# Mutational analysis of a nanobody designed against a Curtobacterium G39P domain protein

The target is the replicative helicase inhibitor G39P N-terminal domain-containing protein from an unclassified Curtobacterium.

Target sequence: MNQTEVAKLLTVASAIDNRTVSDEQVIAWHAALRHLPFEVAQEALVRHFRDSTEYLLPGHISKQAKVIRAEQEREARIRRQIEPPRPITLDRPALEAETAQWTAFYRQHPEQRALDAGRVP

Starting nanobody (the binder, numbered sequentially): QVQLQESGGGLVQPGGSLRLSCAASGDISGVISMGWYRQAPGHQRELVAVKFSNGLILYTESVKGRFTISRDNARKMVYLQMNSLKPEDTAVYYCNAEIFGGLSSGNLFYDYWGQGTQVTVSS

A model of the two together, with the target as the first chain:
């Protein structure tokens, strides 16, 4: 995560909690969070403001990032176990057609995509 | 929806100055930053300057002290004053605006881009 991305996160925080953001804060927060992917840090920020009334500090992002990464790793392991590699000679074209069908459905029905996304944990 | 239009590019000698302008139209109430990026042939698009809604300003290192970003909120304008121009500043300059999409799951930020204005620094 670079300094511009840190500044984006701090700007969202300032819109919610009215903090002042300085160059020194961007540098300090970047030093604490530069190892995190921006996408993970974004989700961590969202979880904090959704679920907590505490004043946001870098430690809150780091803590949520560990939880998010553990969830992603667990989901990847479960996906490999639930969806074992099917023999290539089995029904791969049918699976691809079914996936394409659902992709086309959600492209035509964005409202249903939003409802189905709301059911995902 | 935000639409962005750049102007003020052109040909200038080394050491010269240009002022780029970006006019924003549409609903800018959710804008968290406006700024300038540039792309030279064979290079990736890079940050030049960005001004955040909280007043924070960031510059890429190579332009610090030479370039100044400013914003006129009443006219929905952002400017880039470019002084002491060098041949390496030659690029297409793009205006960018970034909108906060809310705290719901999904994309937190949405980017809007202008079509670009050419800046050429050559003798």
């Amino acid at each position: 995560m670079n300094q511009t991305e840190v500044a984006k996160l701090l700007t969202v925080a300032s819109a919610i909690d009215n903090r002042t953001v300085s160059d020194e804060q961007v540098i300090a927060w970047h030093a604490a969070l530069r190892h995190l992917p921006f996408e993970v840090a974004q989700e961590a920020l969202v979880r904090h403001f959704r679920d907590s009334t505490e004043y946001l500090l870098p430690g809150h992002i780091s803590k949520q990032a560990k939880v998010i990464r553990a969830e992603q790793e667990r989901e990847a392991r479960i996906r490999r176990q639930i969806e074992p590699p099917r023999p290539i000679t089995l029904d791969r074209p049918a699976l691809e057609a079914e996936t394409a069908q659902w992709t086309a459905f959600y492209r035509q029905h964005p409202e249903q995509r939003a409802l189905d996304a709301g059911r995902v944990p | 929806q935000v639409q962005l239009q750049e102007s003020g590019g052109g040909l200038v000698q080394p050491g010269g100055s240009l002022r780029l302008s970006c006019a924003a139209s549409g609903d800018i109430s959710g804008v968290i930053s406006m700024g300038w990026y540039r792309q030279a042939p064979g290079h990736q698009r890079e940050l030049v300057a960005v001004k955040f809604s909280n007043g924070l300003i960031l510059y890429t290192e190579s332009v610090k002290g030479r370039f100044t970003i400013s914003r006129d909120n009443a006219r929905k304008m952002v400017y880039l004053q470019m002084n002491s121009l060098k041949p390496e500043d030659t690029a297409v300059y793009y205006c960018n605006a970034e909108i906060f999409g809310g705290l719901s799951s999904g994309n937190l930020f949405y980017d809007y881009w202008g079509q670009g204005t050419q800046v050429t620094v050559s003798s």

All binding effects and structures described here are computed predictions, not laboratory measurements.

## 1. Variant p.Phe52Met

The mutation p.Phe52Met replaces a ring in the binder's CDR2 that rests on target Ala7, Lys8 and Thr11. Predicted binding is reduced, and the starting design remains the running best.

Methionine keeps target Ala7 and Lys8 but misses Thr11, while binder Asn54 and Leu56 lose target Val21 and Ala7, respectively. The ring may help seat this loop against the helix.

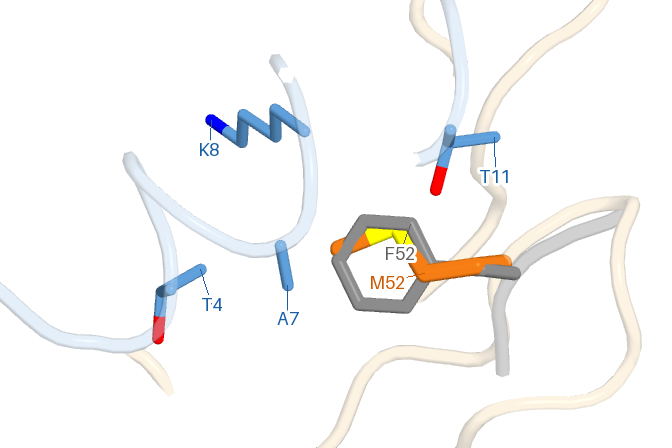
Binder p.Phe52Met (old side chain gray, new orange) with target Thr4, Ala7, Lys8 and Thr11 (blue). Throughout, dashed lines are the polar contacts of just the one model drawn; some don't hold up in repeat predictions, and the text doesn't count them.

## 2. Variant p.Asn54Val, p.Glu98Asp, p.Leu103Ile

This variant combines p.Asn54Val in CDR2 with p.Glu98Asp and p.Leu103Ile in CDR3. Binder Asn54 hydrogen-bonds to target Thr11 and touches Val21, binder Glu98 forms a salt bridge with target Lys8, and binder Leu103 meets target Ile16 and Val46. Predicted binding is improved, and all three mutations are carried forward.

The valine contacts target Thr11 and Val21 without the hydrogen bond, and the aspartate preserves the salt bridge. The isoleucine keeps target Val46, leaves Ile16 and gains a backbone hydrogen bond to Arg50. Binder Phe52 loses target Thr11, and binder Leu56 loses target Ala7. Nonpolar packing or the new bond could help, but no mutation can be credited alone.

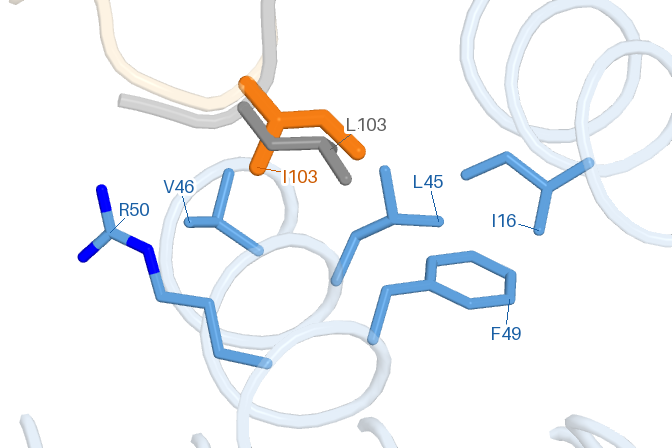
Binder p.Leu103Ile with target Ile16, Val46, Phe49 and Arg50.

## 3. Variant p.Ser104Asn

In CDR3, p.Ser104Asn enlarges a binder serine that only grazes target Arg50. Predicted binding is essentially unchanged, so serine stays. The asparagine hydrogen-bonds to that arginine, a gain perhaps offset by the cost of removing water from both polar groups.

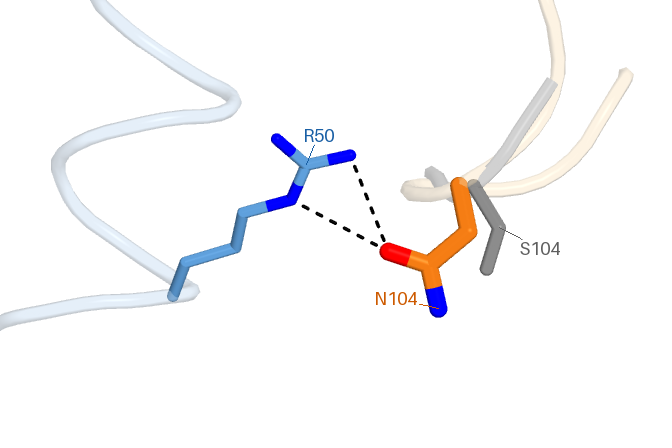
Binder p.Ser104Asn beside target Arg50.

## 4. Variant p.Ile103Arg, p.Leu108Ala, p.Phe109Met

Three CDR3 residues change through p.Ile103Arg, p.Leu108Ala and p.Phe109Met. The isoleucine contacts target Val46 and Arg50, the leucine target Gln42, and the phenylalanine target Lys8, Leu9, Val12, Phe38 and Gln42. Predicted binding is greatly reduced, and the running best stands.

Neither arginine nor alanine finds a stable partner. The binder shifts, its methionine meeting target Ala70 and its Leu56 leaving target Asp23. Adding charge while removing nonpolar bulk probably undermines the loop's hydrophobic face.

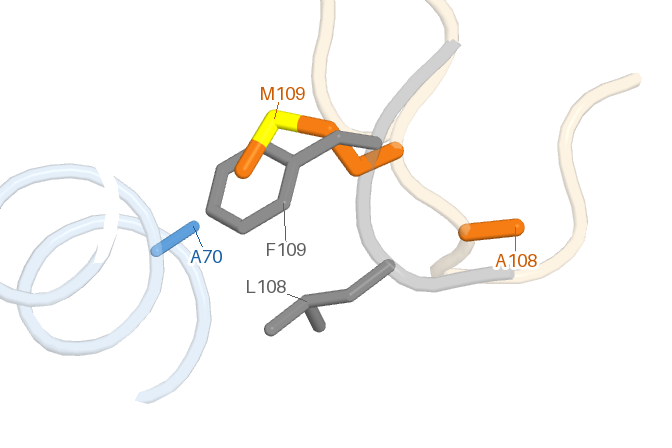
Binder p.Phe109Met and p.Leu108Ala with target Ala70, the old binder overlaid.

## 5. Variant p.Leu56Trp

The mutation p.Leu56Trp puts a large ring in CDR2, where the binder's leucine touches target Asp23. There is no appreciable change in predicted binding, and leucine is retained.

Tryptophan spreads over target Gln3, Thr4, Ala7, Asp23 and Val26 and hydrogen-bonds to Asp23. The contacts do not explain why this wider footprint brings no benefit.

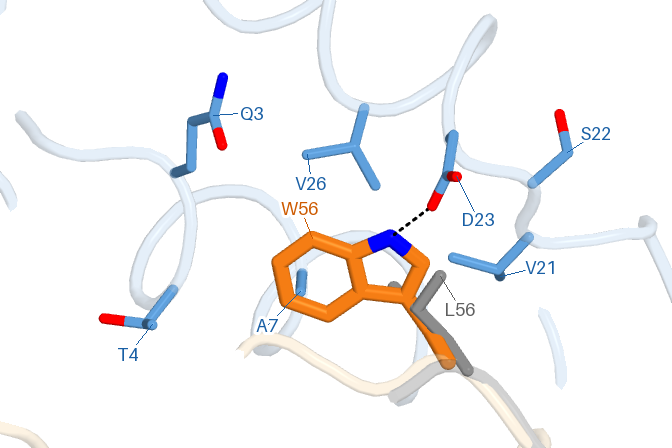
Binder p.Leu56Trp among target Gln3, Thr4, Ala7, Asp23 and Val26.

## 6. Variant p.Asp98Val

With p.Asp98Val, a nonpolar side chain replaces the CDR3 aspartate that forms a salt bridge with target Lys8. The variant shows reduced predicted binding and is set aside. Valine scarcely reaches the lysine and cannot balance its positive charge, which suggests that the salt bridge contributes.

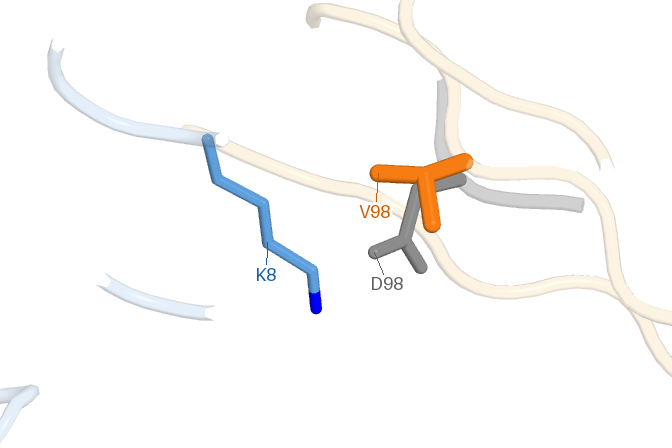
Binder p.Asp98Val beside target Lys8.

## 7. Variant p.Phe109Leu

The CDR3 mutation p.Phe109Leu exchanges a ring lying against target Lys8, Leu9, Val12, Phe38 and Gln42 for a smaller aliphatic group. Predicted binding is improved, making this the running best.

Leucine retains only target Lys8, Val12 and Phe38. However, binder Leu58, Phe100 and Leu108 gain contacts with target Thr4, Ile16 and Val12, respectively. Less bulk here may let the surrounding interface settle closer.

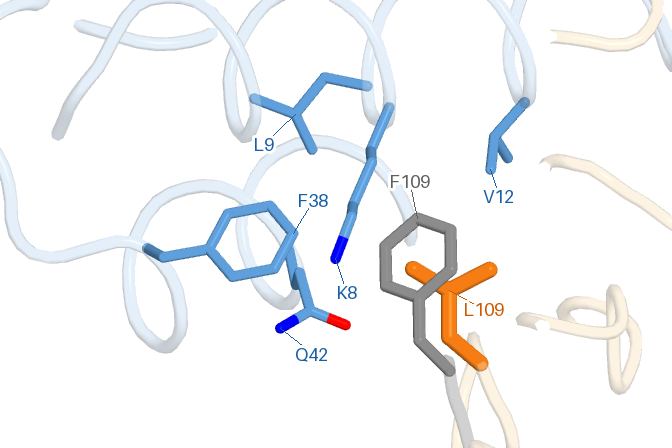
Binder p.Phe109Leu with target Lys8, Leu9, Val12, Phe38 and Gln42.

## 8. Variant p.Ile103Tyr

Binder Ile103, now resting on target Phe49, becomes aromatic through p.Ile103Tyr. This reduces predicted binding, and isoleucine stays.

The binder adopts another orientation, with tyrosine against target Lys63 and Val67 and a backbone hydrogen bond to target Lys66. The larger ring may fit poorly at the original site.

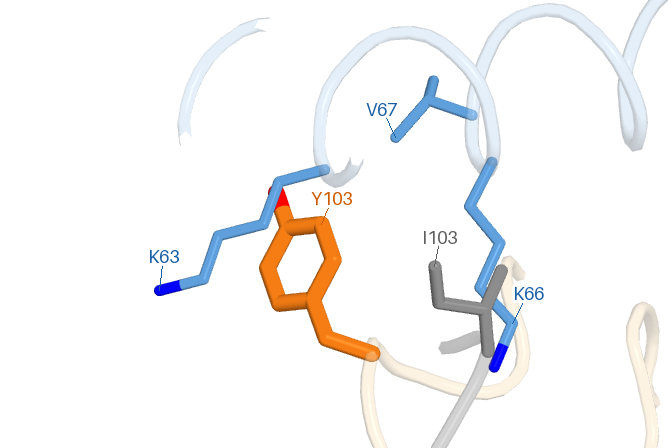
Binder p.Ile103Tyr with target Lys63, Lys66 and Val67, the old binder overlaid.

## 9. Variant p.Leu56Ile

The mutation p.Leu56Ile moves the side-chain branch nearer the backbone in a CDR2 residue that touches target Asp23. The result is improved predicted binding and a new running best.

Isoleucine contacts target Val21, Ser22, Asp23 and Val26, and binder Phe100 gains target Ala15. Because the two side chains are isomers, the likely cause is a better match of shape where the target's loop enters a helix.

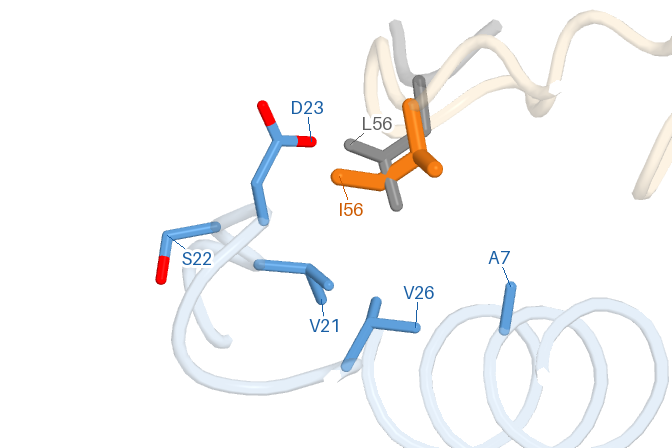
Binder p.Leu56Ile with target Val21, Ser22, Asp23 and Val26.

## 10. Variant p.Ile56Leu, p.Ser104Ala, p.Leu109Phe

Two reversions, p.Ile56Leu and p.Leu109Phe, accompany p.Ser104Ala. The isoleucine covers target Val21 to Asp23 and Val26, the leucine meets target Lys8, Val12 and Phe38, and the serine brushes target Arg50. Predicted binding is reduced, and none is kept.

Binder Leu56 reaches only target Asp23, while the alanine remains peripheral. The restored ring regains target Leu9 and Gln42, but binder Leu58 loses target Thr4 and binder Phe100 loses target Ala15 and Ile16. Variants 7 and 9 point to the reversions as the probable cause.

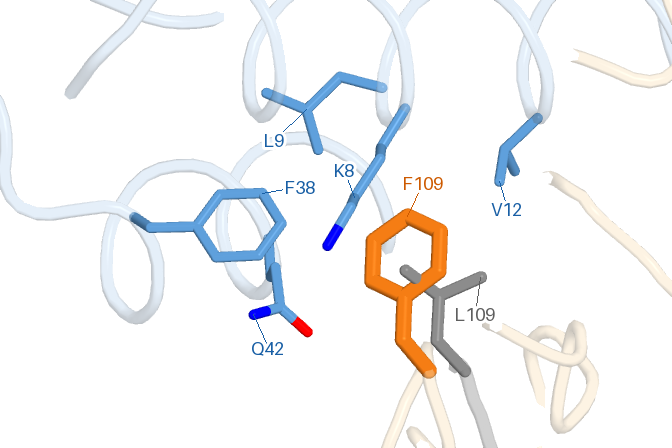
Binder p.Leu109Phe with target Lys8, Leu9, Val12, Phe38 and Gln42.

## 11. Variant p.Phe52Met

Here p.Phe52Met recurs in a binder whose ring lies on target Thr4, Ala7 and Lys8. Predicted binding is about the same, and phenylalanine remains.

Methionine preserves these contacts, while binder Leu47 gains target Thr4 and binder Phe100 loses target Ala15. Unlike in variant 1, the ring has no contact with target Thr11 to give up, which may explain the tolerance.

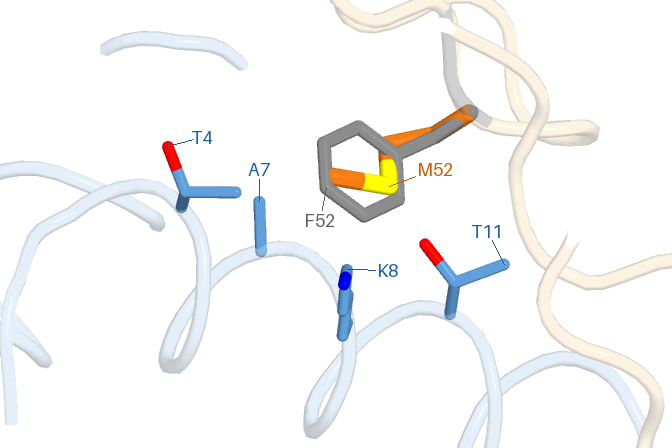
Binder p.Phe52Met with target Thr4, Ala7, Lys8 and Thr11, the old binder overlaid.

## 12. Variant p.Val50Gly, p.Asp98Ala, p.Phe100Met

This variant carries p.Val50Gly in CDR2 with p.Asp98Ala and p.Phe100Met in CDR3. The valine skims target Thr4, the aspartate pairs with target Lys8, and the phenylalanine covers target Val12, Ala15 and Ile16. Together they reduce predicted binding, leaving the running best in place.

Methionine keeps the ring's partners, but glycine makes no lasting contact and alanine forfeits the salt bridge. Among other rearrangements, binder Ile56 loses target Asp23 and Val26. The missing charge plausibly contributes, as in variant 6, although it is not isolated here.

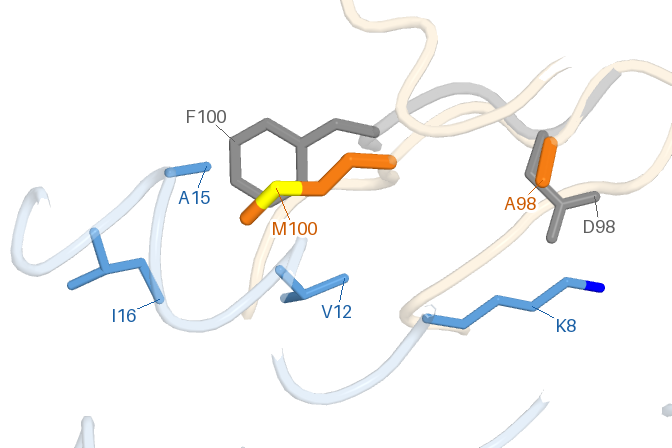
Binder p.Phe100Met and p.Asp98Ala with target Lys8, Val12, Ala15 and Ile16, the old binder overlaid.

## 13. Variant p.Phe52Glu, p.Leu58Tyr, p.Asp98Ala

The mutations p.Phe52Glu, p.Leu58Tyr and p.Asp98Ala all face the target's first helix. There the phenylalanine contacts Thr4, Ala7 and Lys8, the leucine Gln3 and Thr4, and the aspartate Lys8. A large reduction in predicted binding follows, and the variant is dropped.

The binder shifts, placing glutamate against target Lys8 and Thr11 and tyrosine against target Thr4, while alanine hardly meets the lysine. Glutamate forms no replacement salt bridge, so lost charge pairing and lost nonpolar surface may compound each other.

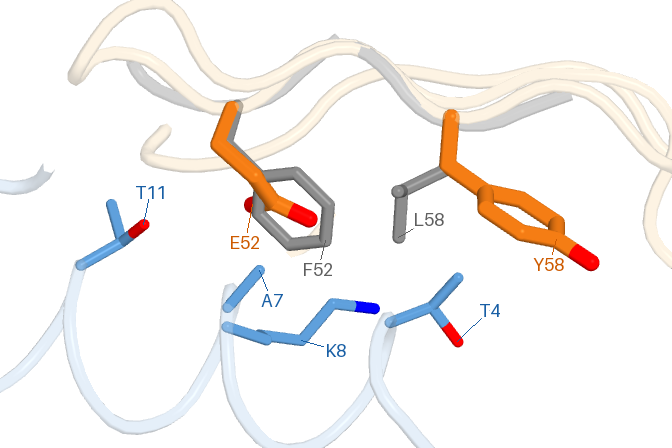
Binder p.Phe52Glu and p.Leu58Tyr with target Thr4, Ala7, Lys8 and Thr11, the old binder overlaid.

## 14. Variant p.Ile56Val, p.Asp98Asn, p.Leu109Pro

Here p.Ile56Val shortens the residue on target Val21 to Asp23 and Val26, p.Asp98Asn neutralizes the partner of target Lys8, and p.Leu109Pro alters the residue on target Lys8, Val12 and Phe38. Predicted binding is sharply reduced, and the running best holds.

The binder docks differently, with valine, asparagine and proline on target Glu75, Arg74 and Ala70, respectively. Lost packing, lost charge and proline's backbone constraint could each disfavor the original site.

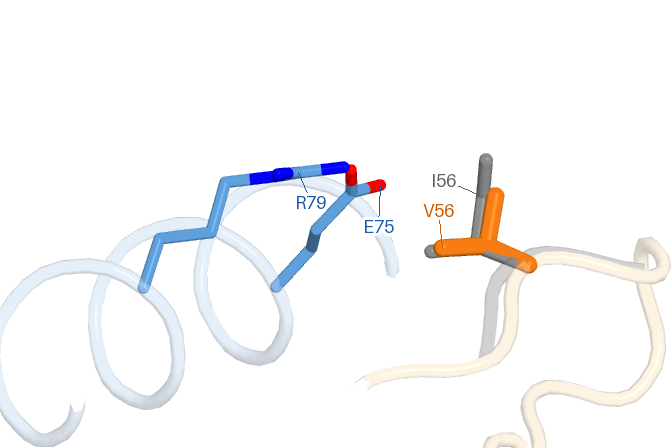
Binder p.Ile56Val with target Glu75 and Arg79, the old binder overlaid.

## 15. Variant p.Ile32Val

In CDR1, p.Ile32Val trims a binder side chain that touches target Thr11 and Val12. Predicted binding is effectively unaltered, and isoleucine is kept. Valine retains only target Thr11, suggesting that the other contact adds little.

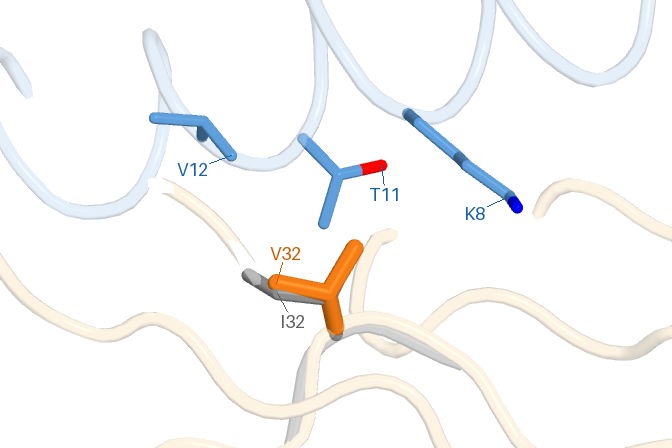
Binder p.Ile32Val with target Lys8, Thr11 and Val12.

## 16. Variant p.Leu108Asn

The mutation p.Leu108Asn introduces an amide where a CDR3 leucine sits among target Val12, Gln42, Leu45 and Val46. Predicted binding is reduced, so leucine stays.

Asparagine keeps only target Val46. Binder Ile32, Ile103 and Leu109 gain contacts, but these apparently cannot compensate for a polar group on a largely hydrophobic patch between helices.

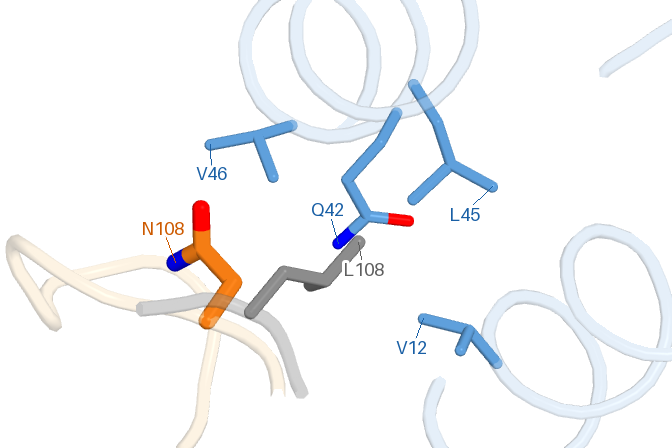
Binder p.Leu108Asn with target Val12, Gln42, Leu45 and Val46.

## 17. Variant p.Ile56Thr

With p.Ile56Thr, a smaller, hydroxyl-bearing residue replaces the CDR2 isoleucine on target Val21, Ser22, Asp23 and Val26. The mutation strongly reduces predicted binding and is not carried forward.

Threonine makes only glancing contact with target Val21, Asp23 and Val26. It branches as isoleucine does, so the site probably needs nonpolar bulk as well as shape.

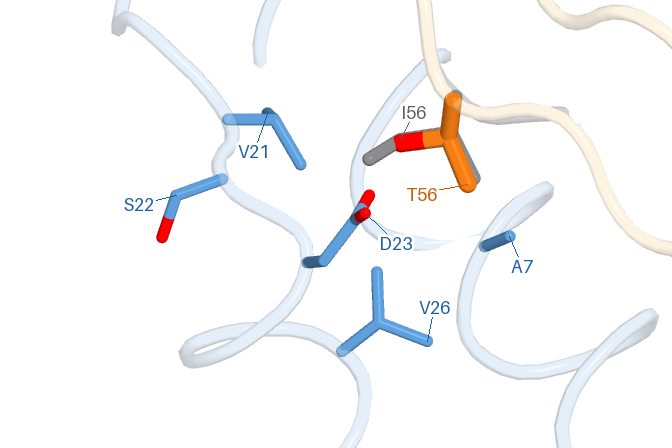
Binder p.Ile56Thr with target Val21, Ser22, Asp23 and Val26.

## 18. Variant p.Leu58Tyr, p.Asp98Ser, p.Ile103Val

This variant joins p.Leu58Tyr, p.Asp98Ser and p.Ile103Val. The leucine touches target Gln3 and Thr4, the aspartate pairs with target Lys8, and the isoleucine meets target Phe49 and makes a backbone hydrogen bond to Arg50. Predicted binding is greatly reduced, and none is retained.

The binder relocates. Tyrosine lies along target Glu75, Ile78, Arg79 and Ile82, serine hydrogen-bonds to target Arg74, and valine meets target Lys63 and Lys66. Losing the salt bridge may help dislodge it, though the mutations' effects cannot be separated.

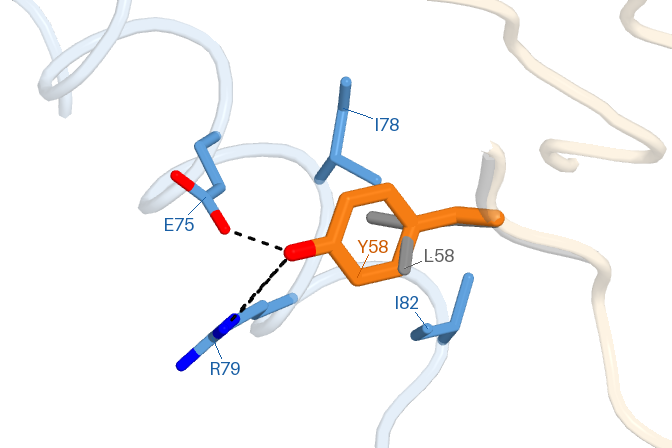
Binder p.Leu58Tyr with target Glu75, Ile78, Arg79 and Ile82, the old binder overlaid.

## Overall best design and target preferences

The overall best is variant 9, carrying p.Asn54Val, p.Leu56Ile, p.Glu98Asp, p.Leu103Ile and p.Phe109Leu. Its predicted binding is greatly improved over the start, and its interface is modelled with confidence.

Final sequence: QVQLQESGGGLVQPGGSLRLSCAASGDISGVISMGWYRQAPGHQRELVAVKFSVGIILYTESVKGRFTISRDNARKMVYLQMNSLKPEDTAVYYCNADIFGGISSGNLLYDYWGQGTQVTVSS

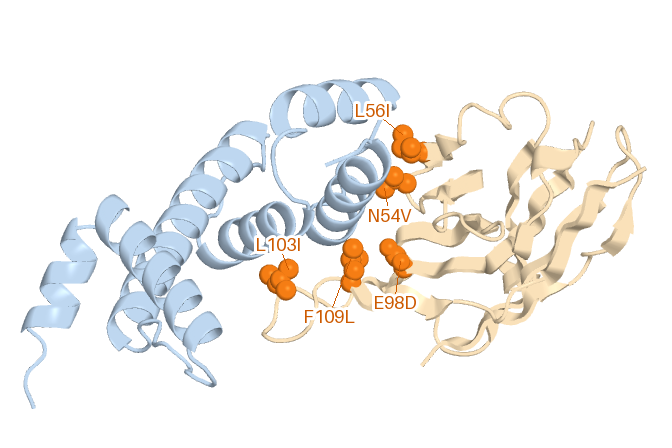
The whole final complex, with the target pale blue, the binder pale orange and side chains that differ from the start as orange spheres.

The predictions favor a mostly hydrophobic binder surface with an acidic residue at position 98 to pair with target Lys8. In CDR2, they prefer isoleucine at 56 against target Val21 to Asp23 and Val26. Binder Phe52, Val54 and Leu58 line the target's first helix, with methionine tolerated at 52 only in the later background.

In CDR3, they favor leucine at 108 against target Val12, Leu45 and Val46, and leucine over phenylalanine at 109 beside target Phe38. Binder Phe100 covers target Val12, Ala15 and Ile16, and binder Ile103 meets target Phe49 and Arg50. The single mutations at binder positions 32 and 104 matter little.

The predictions argue against neutralizing binder position 98, placing small polar residues at 56 or 108, or putting tyrosine at 103. They reward well-fitted aliphatic side chains more than extra bulk or an added side-chain hydrogen bond.